Researcher: The target is 4a-hydroxytetrahydrobiopterin dehydratase from Flavobacteriales.

Target sequence: MISWKVKNDYLVKTFELSSFTECVDLLNEVTDIAEELQHHPDVSIKDYKYITFKLRTHDADAVTDQDWQLAKAIDDLQRSLS

Starting nanobody, numbered sequentially: QVQLVEYGGGSVQAGGYLRLSCVASGSISRLNVMGWYRQAPGKERELVASIFRGGATKYADSVKGRFTISRDNAKNTVYLQMNSLKPEDTAVYYCAAVTFVYGSKEYWGQGTQVTVSS

Co-folded model of the target and the binder:
Amino acid sequence: MISWKVKNDYLVKTFELSSFTECVDLLNEVTDIAEELQHHPDVSIKDYKYITFKLRTHDADAVTDQDWQLAKAIDDLQRSLS
Amino acid sequence: QVQLVEYGGGSVQAGGYLRLSCVASGSISRLNVMGWYRQAPGKERELVASIFRGGATKYADSVKGRFTISRDNAKNTVYLQMNSLKPEDTAVYYCAAVTFVYGSKEYWGQGTQVTVSS
Repeated sequence: MISWKVKNDYLVKTFELSSFTECVDLLNEVTDIAEELQHHPDVSIKDYKYITFKLRTHDADAVTDQDWQLAKAIDDLQRSLS
Repeated sequence: QVQLVEYGGGSVQAGGYLRLSCVASGSISRLNVMGWYRQAPGKERELVASIFRGGATKYADSVKGRFTISRDNAKNTVYLQMNSLKPEDTAVYYCAAVTFVYGSKEYWGQGTQVTVSS
């Protein structure tokens, strides 16, 4: 299991999926969680199958427990989707 | 706490159909995944189908093309339309729900019997 990495005050993870559709599906489900928590990631999809989430707490200008909460939810959600 | 109650189980002849429903009630913050598992006598419980709040679905290979899962988020209800039933579909069907928002929590119903006779 690839873990989240703290880099330049962001919590970052890239998921390699099977297709662009799977990346969009994951993003749609993450959107639901982000709206519930009122805490939103930066997101990019590259090379059709790589989706990257970057998490930071803007008000704190750093990674906080809120970012780790979202990271865990994304991991659990992706495990359920796969 | 969340309580899940299944409806719609029963007996049917092979080739027939049944529609299961499961209603979630209680202190529901958000159910990210709802779905159906089944357990036949002497076998392990297996996933039949699951559906995510955002609409993504998963099915066991043995039911693809025959079963359809859907959900009504406003009613916290999940449905399983079971067509072209076979004797090997005979099992207790359990509703399950999962939330990820505040740590992973699983909820299970009591199960409903589905019996498919030749």

Modeller: All structures and binding effects here are computed, not measured.

Researcher: What does A56E in the nanobody's CDR2 do?

Modeller: It is predicted to be damaging. The alanine's backbone hydrogen-bonds to target E29, whereas the variant cannot be placed reliably. A new negative charge beside that glutamate may be repelled. The starting design remains the template, the best so far.

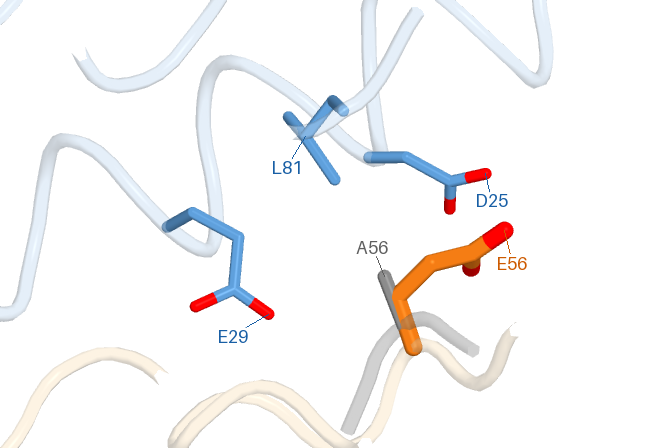
A56E near target D25, E29 and L81, with the old side chain gray, the new one orange and target residues blue. Throughout, dashed lines are the polar contacts of just the one model drawn; some don't hold up in repeat predictions, and the text doesn't count them.

Researcher: And R53S/G54R, in the same loop?

Modeller: The modelled interaction gets stronger, and this becomes the template. The salt bridge to target D32 moves from position 53 to the new R54, which also lies against target N28 and E29. S53 hydrogen-bonds to target E29 and D32. Elsewhere, binder V101 reaches target I33, while binder R30 loses its salt bridge to target E36. Neither edit can be credited alone.

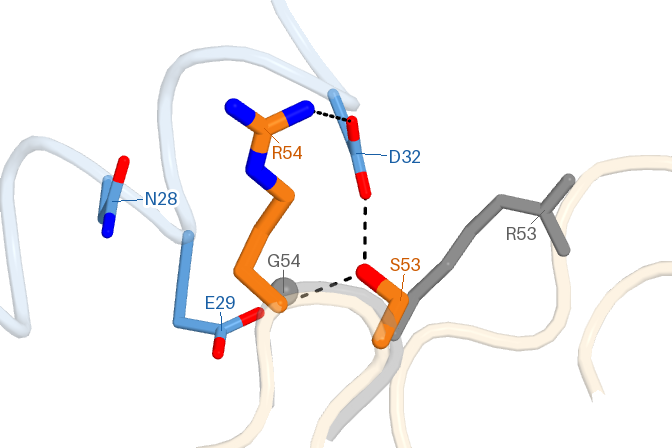
R53S/G54R with target N28, E29 and D32.

Researcher: What about F52A, also in CDR2?

Modeller: It is predicted to be tolerated, with little change. The ring rests against target E29, L77, S80 and L81, and alanine keeps only E29. Those lost contacts apparently contribute little. The template keeps F52.

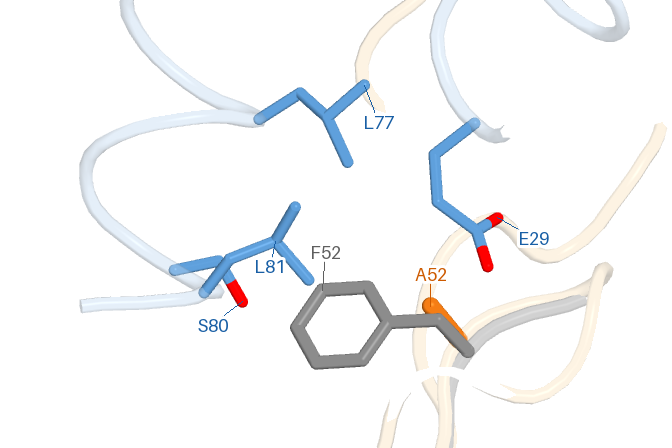
F52A with target E29, L77, S80 and L81.

Researcher: How does R30K in CDR1 fare?

Modeller: This edit is predicted to be advantageous and joins the template. Lysine keeps arginine's contact and salt bridge with target D32, and binder S29 gains a hydrogen bond to target E36. The slimmer charged tip may let the loop settle more favorably.

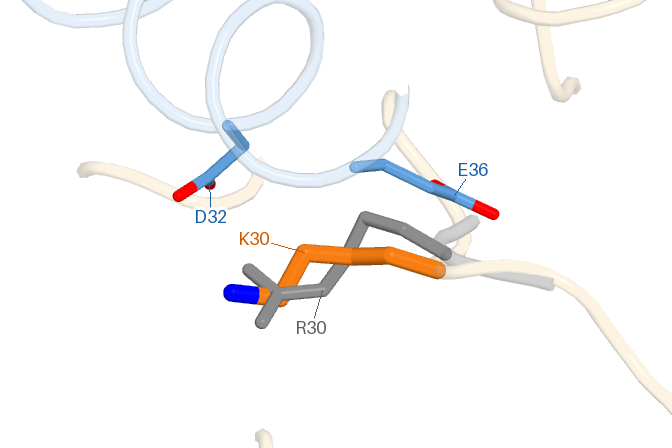
R30K with target D32 and E36.

Researcher: What happens with V33T in CDR1?

Modeller: The modelled interaction gets much weaker, so valine stays. Both residues only graze target S80, yet binder K30 loses its hold on target D32, and binder S29 its bond to target E36. Perhaps valine supports the loop in a way that polar threonine cannot.

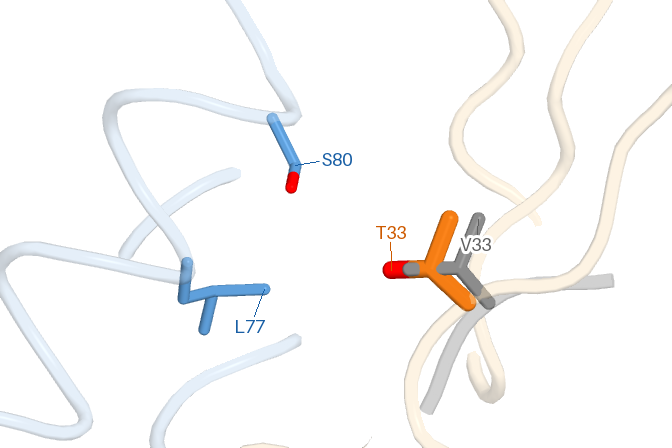
V33T near target L77 and S80.

Researcher: And N32I, next door?

Modeller: It is predicted to be damaging and is dropped. Asparagine skims target E29, D32 and I33, while isoleucine sits firmly against I33. Binder R54 gains a hydrogen bond to target N28, but binder V101 loses its backbone bond to target Q69. The added hydrophobic contact may come at the cost of loop alignment.

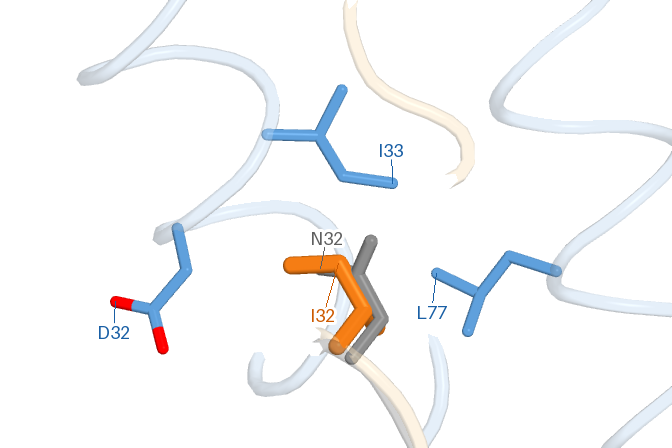
N32I near target D32, I33 and L77.

Researcher: The next step is K30W.

Modeller: The modelled interaction weakens, and lysine stays. Tryptophan touches and hydrogen-bonds to target D32 but cannot form the salt bridge. Binder S29, F100 and V101 also lose contacts with target E36, A73 and Q69, respectively. A flexible positive side chain seems to suit this acidic spot better.

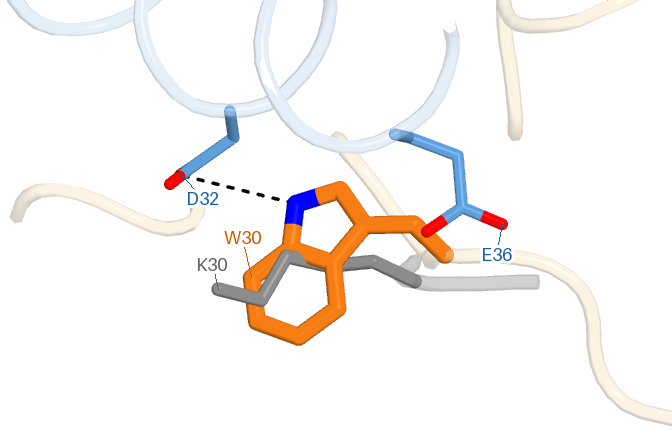
K30W with target D32 and E36.

Researcher: What does N32G do?

Modeller: It is predicted to be damaging, so the template stands. Glycine retains only a faint contact with target E29, and the same links to target E36, A73 and Q69 disappear. With both isoleucine and glycine faring worse, asparagine may help position the loops despite its light contacts.

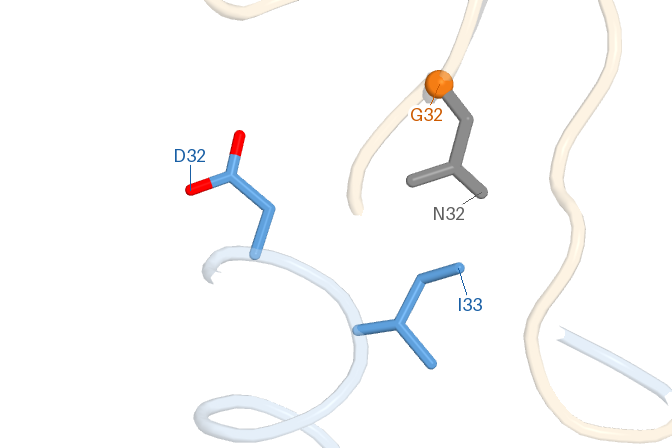
N32G near target D32 and I33.

Researcher: Back in CDR2, what about R54N?

Modeller: The modelled interaction becomes far weaker, and R54 stays. Arginine stretches along target N28, E29, T31 and D32, forming a salt bridge with D32. The short, neutral asparagine yields no dependable placement, plausibly because CDR2 now lacks a positive charge facing that aspartate.

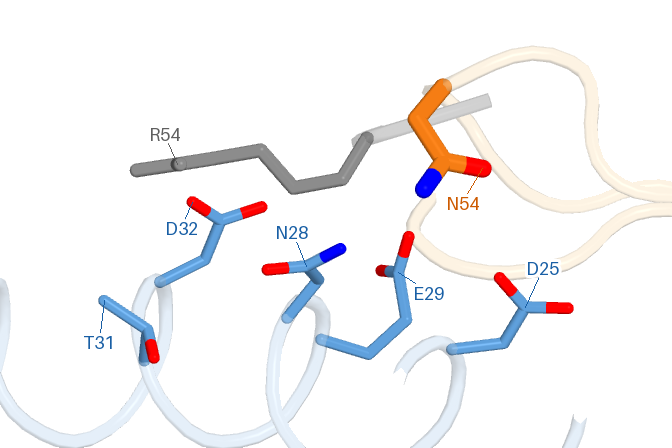
R54N near target N28, E29, T31 and D32.

Researcher: And R54K?

Modeller: Lysine is predicted to be tolerated, leaving things about level and the template unchanged. It loses target T31 but keeps the other contacts, including the backbone bond to E29 and the salt bridge to D32. Charge and reach seem to matter more than arginine itself.

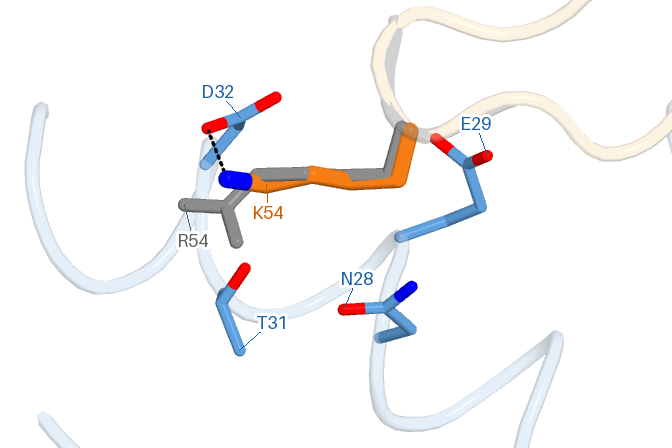
R54K with target N28, E29, T31 and D32.

Researcher: What does V101A do in CDR3?

Modeller: It strengthens the modelled interaction and enters the template. Alanine gives up target I33 but still meets E36 and L37 and keeps the backbone bond to Q69. Binder F100 now reaches target I33, and binder Y102 reaches target E36. The smaller side chain probably lets its aromatic neighbors move closer.

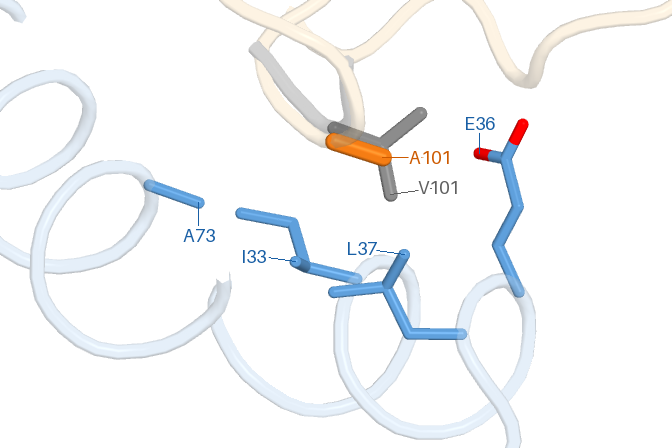
V101A near target I33, E36, L37 and A73.

Researcher: How about R54Y/Y102N, across CDR2 and CDR3?

Modeller: The pair is predicted to be damaging and is set aside. Y54 still lies along target N28, E29 and D32, without the salt bridge, and binder G55 and A56 lose their backbone bonds to target E29. N102 trades the ring's contacts with target E36 and L37 for a hydrogen bond to Q69. Either edit could be responsible.

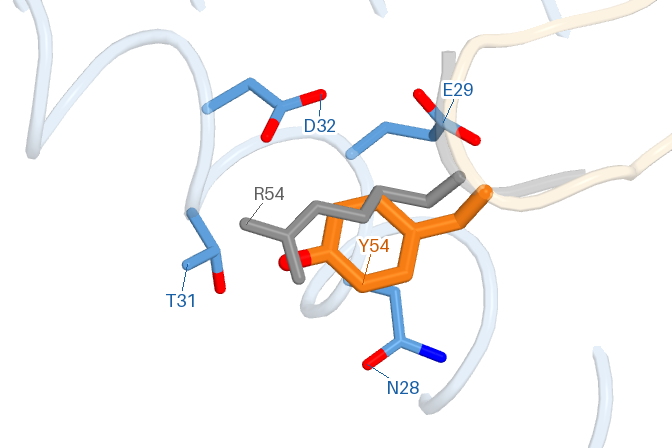
R54Y with target N28, E29, T31 and D32.

Researcher: And Y102L by itself?

Modeller: The modelled interaction gets weaker, so tyrosine stays. Its ring covers target E36 and L37, whereas leucine only brushes L37 and Q69. Being hydrophobic is apparently not enough here.

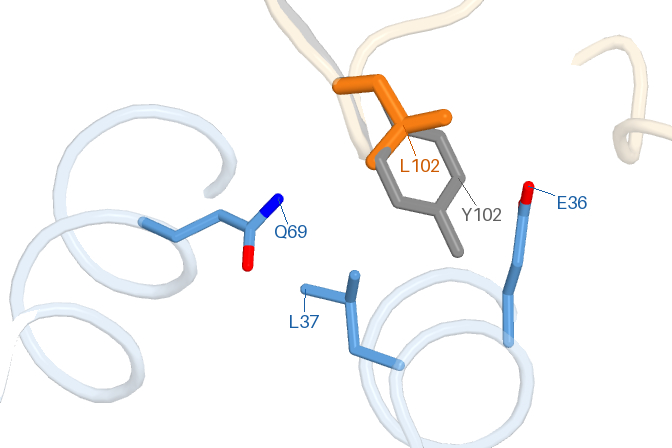
Y102L near target E36, L37 and Q69.

Researcher: What comes of Y102F/G103M?

Modeller: Together they are predicted to be severely damaging, and neither is kept. Phenylalanine preserves the contacts with target E36 and L37. Glycine's slight contact with target K72 goes, methionine finds no lasting partner, and binder A101 loses its backbone bond to target Q69. The loop may need glycine's flexibility, though the missing tyrosine hydroxyl could also matter.

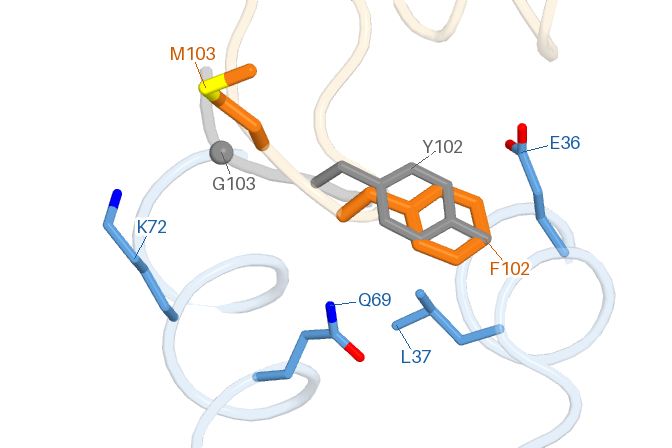
Y102F/G103M near target E36, L37, Q69 and K72.

Researcher: What about F52R/F100D?

Modeller: This step makes the modelled interaction much weaker, and the template holds. Both binder rings originally meet target L77 and S80, with F100 also covering I33, A73 and D76. The variant has no trustworthy bound arrangement. Charges probably suit this largely hydrophobic patch poorly, and aspartate may repel target D76, but the edits cannot be separated.

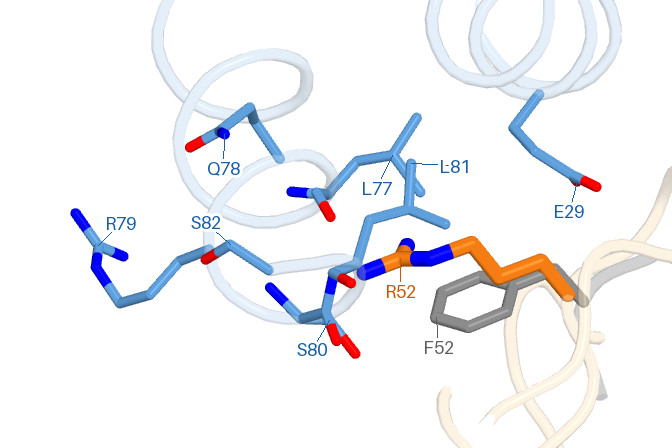
F52R, with the variant laid onto the earlier design's pose, near target E29, L77, S80 and L81.

Researcher: And S29T/F100W, in CDR1 and CDR3?

Modeller: The combination is predicted to be strongly damaging and is not adopted. Threonine loses serine's hydrogen bond to target E36, and tryptophan loses target I33 while keeping A73, D76, L77 and S80. Binder Y102 gains a bond to the backbone of target E36, but binder K30, K58 and S104 lose hydrogen bonds to target E36, S80 and D76, respectively. Such scattered losses suggest a shifted fit.

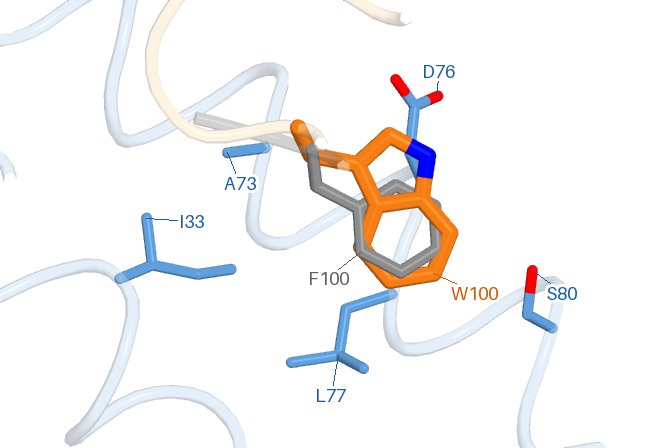
F100W with target I33, A73, D76, L77 and S80.

Researcher: What does N32R do in CDR1?

Modeller: The modelled interaction weakens sharply, so asparagine stays. Its light contacts with target E29, D32 and I33 give way to a complex that cannot be modelled with confidence. Despite the nearby acids, arginine may be too large for a position that seems to set the loops' fit.

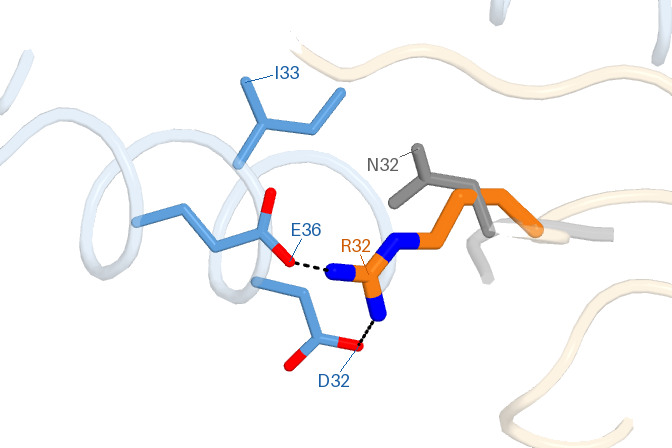
N32R near target D32, I33 and E36.

Researcher: How does S29Y fare?

Modeller: It is predicted to be tolerated, with no clear gain, so serine remains. Tyrosine leans on target E36 in place of the hydrogen bond, and binder K30 loses its backbone bond to that glutamate. The ring contact may compensate, or those bonds may add little.

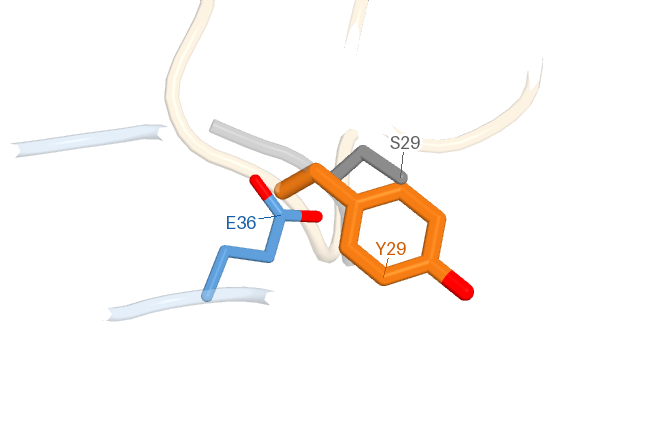
S29Y with target E36.

Researcher: And S29T alone?

Modeller: The modelled interaction is essentially unchanged, as is the template. Threonine only grazes target E36, and the bonds to it from binder positions 29 and 30 both go, so they appear dispensable. This points to F100W as the likely problem in the earlier pair, alone or in combination.

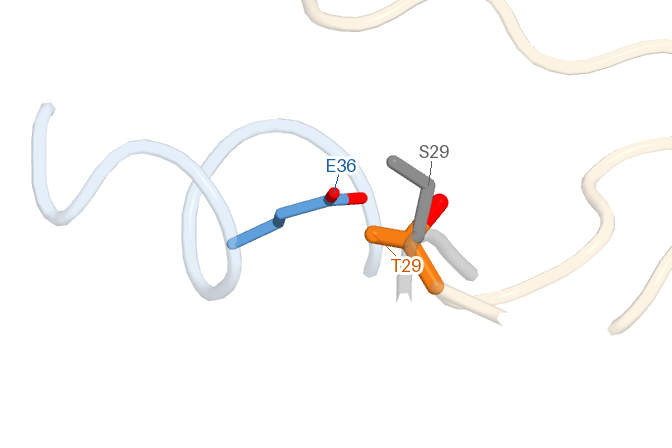
S29T near target E36.

Researcher: Which design is best overall?

Modeller: The template carrying R30K/R53S/G54R/V101A. Its predicted interaction is far stronger than the start's, and its interface is modelled with confidence.

Final sequence: QVQLVEYGGGSVQAGGYLRLSCVASGSISKLNVMGWYRQAPGKERELVASIFSRGATKYADSVKGRFTISRDNAKNTVYLQMNSLKPEDTAVYYCAAVTFAYGSKEYWGQGTQVTVSS

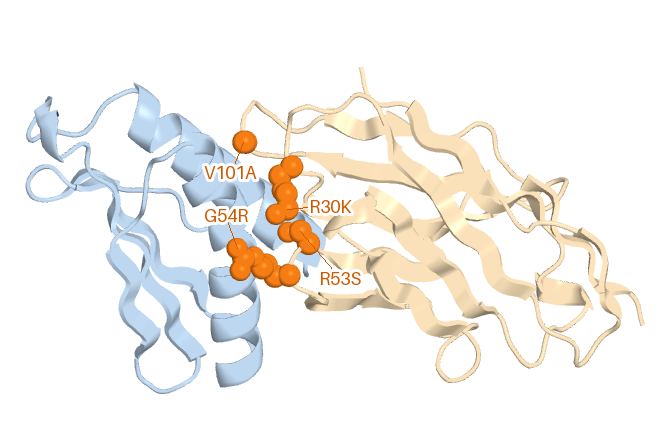
The whole final complex, with the target pale blue, the binder pale orange and side chains that differ from the start as orange spheres.

Researcher: What does this target want from a binder?

Modeller: The predictions favor long, positive side chains facing target D32: lysine at binder position 30, and arginine or lysine at 54. Target E29 takes hydrogen bonds from binder S53 and the CDR2 backbone.

In CDR3, they favor phenylalanine at 100 over target I33, A73 and L77, a small alanine at 101 with its backbone bonded to target Q69, and tyrosine at 102 against target E36 and L37. Binder N32 and V33, and possibly G103, are worth preserving despite their faint contacts, while position 29 accepts threonine or tyrosine and 52 accepts alanine.

They argue against an acid at binder position 56, losing the positive charge at 30 or 54, and probably a charge or larger ring at 100.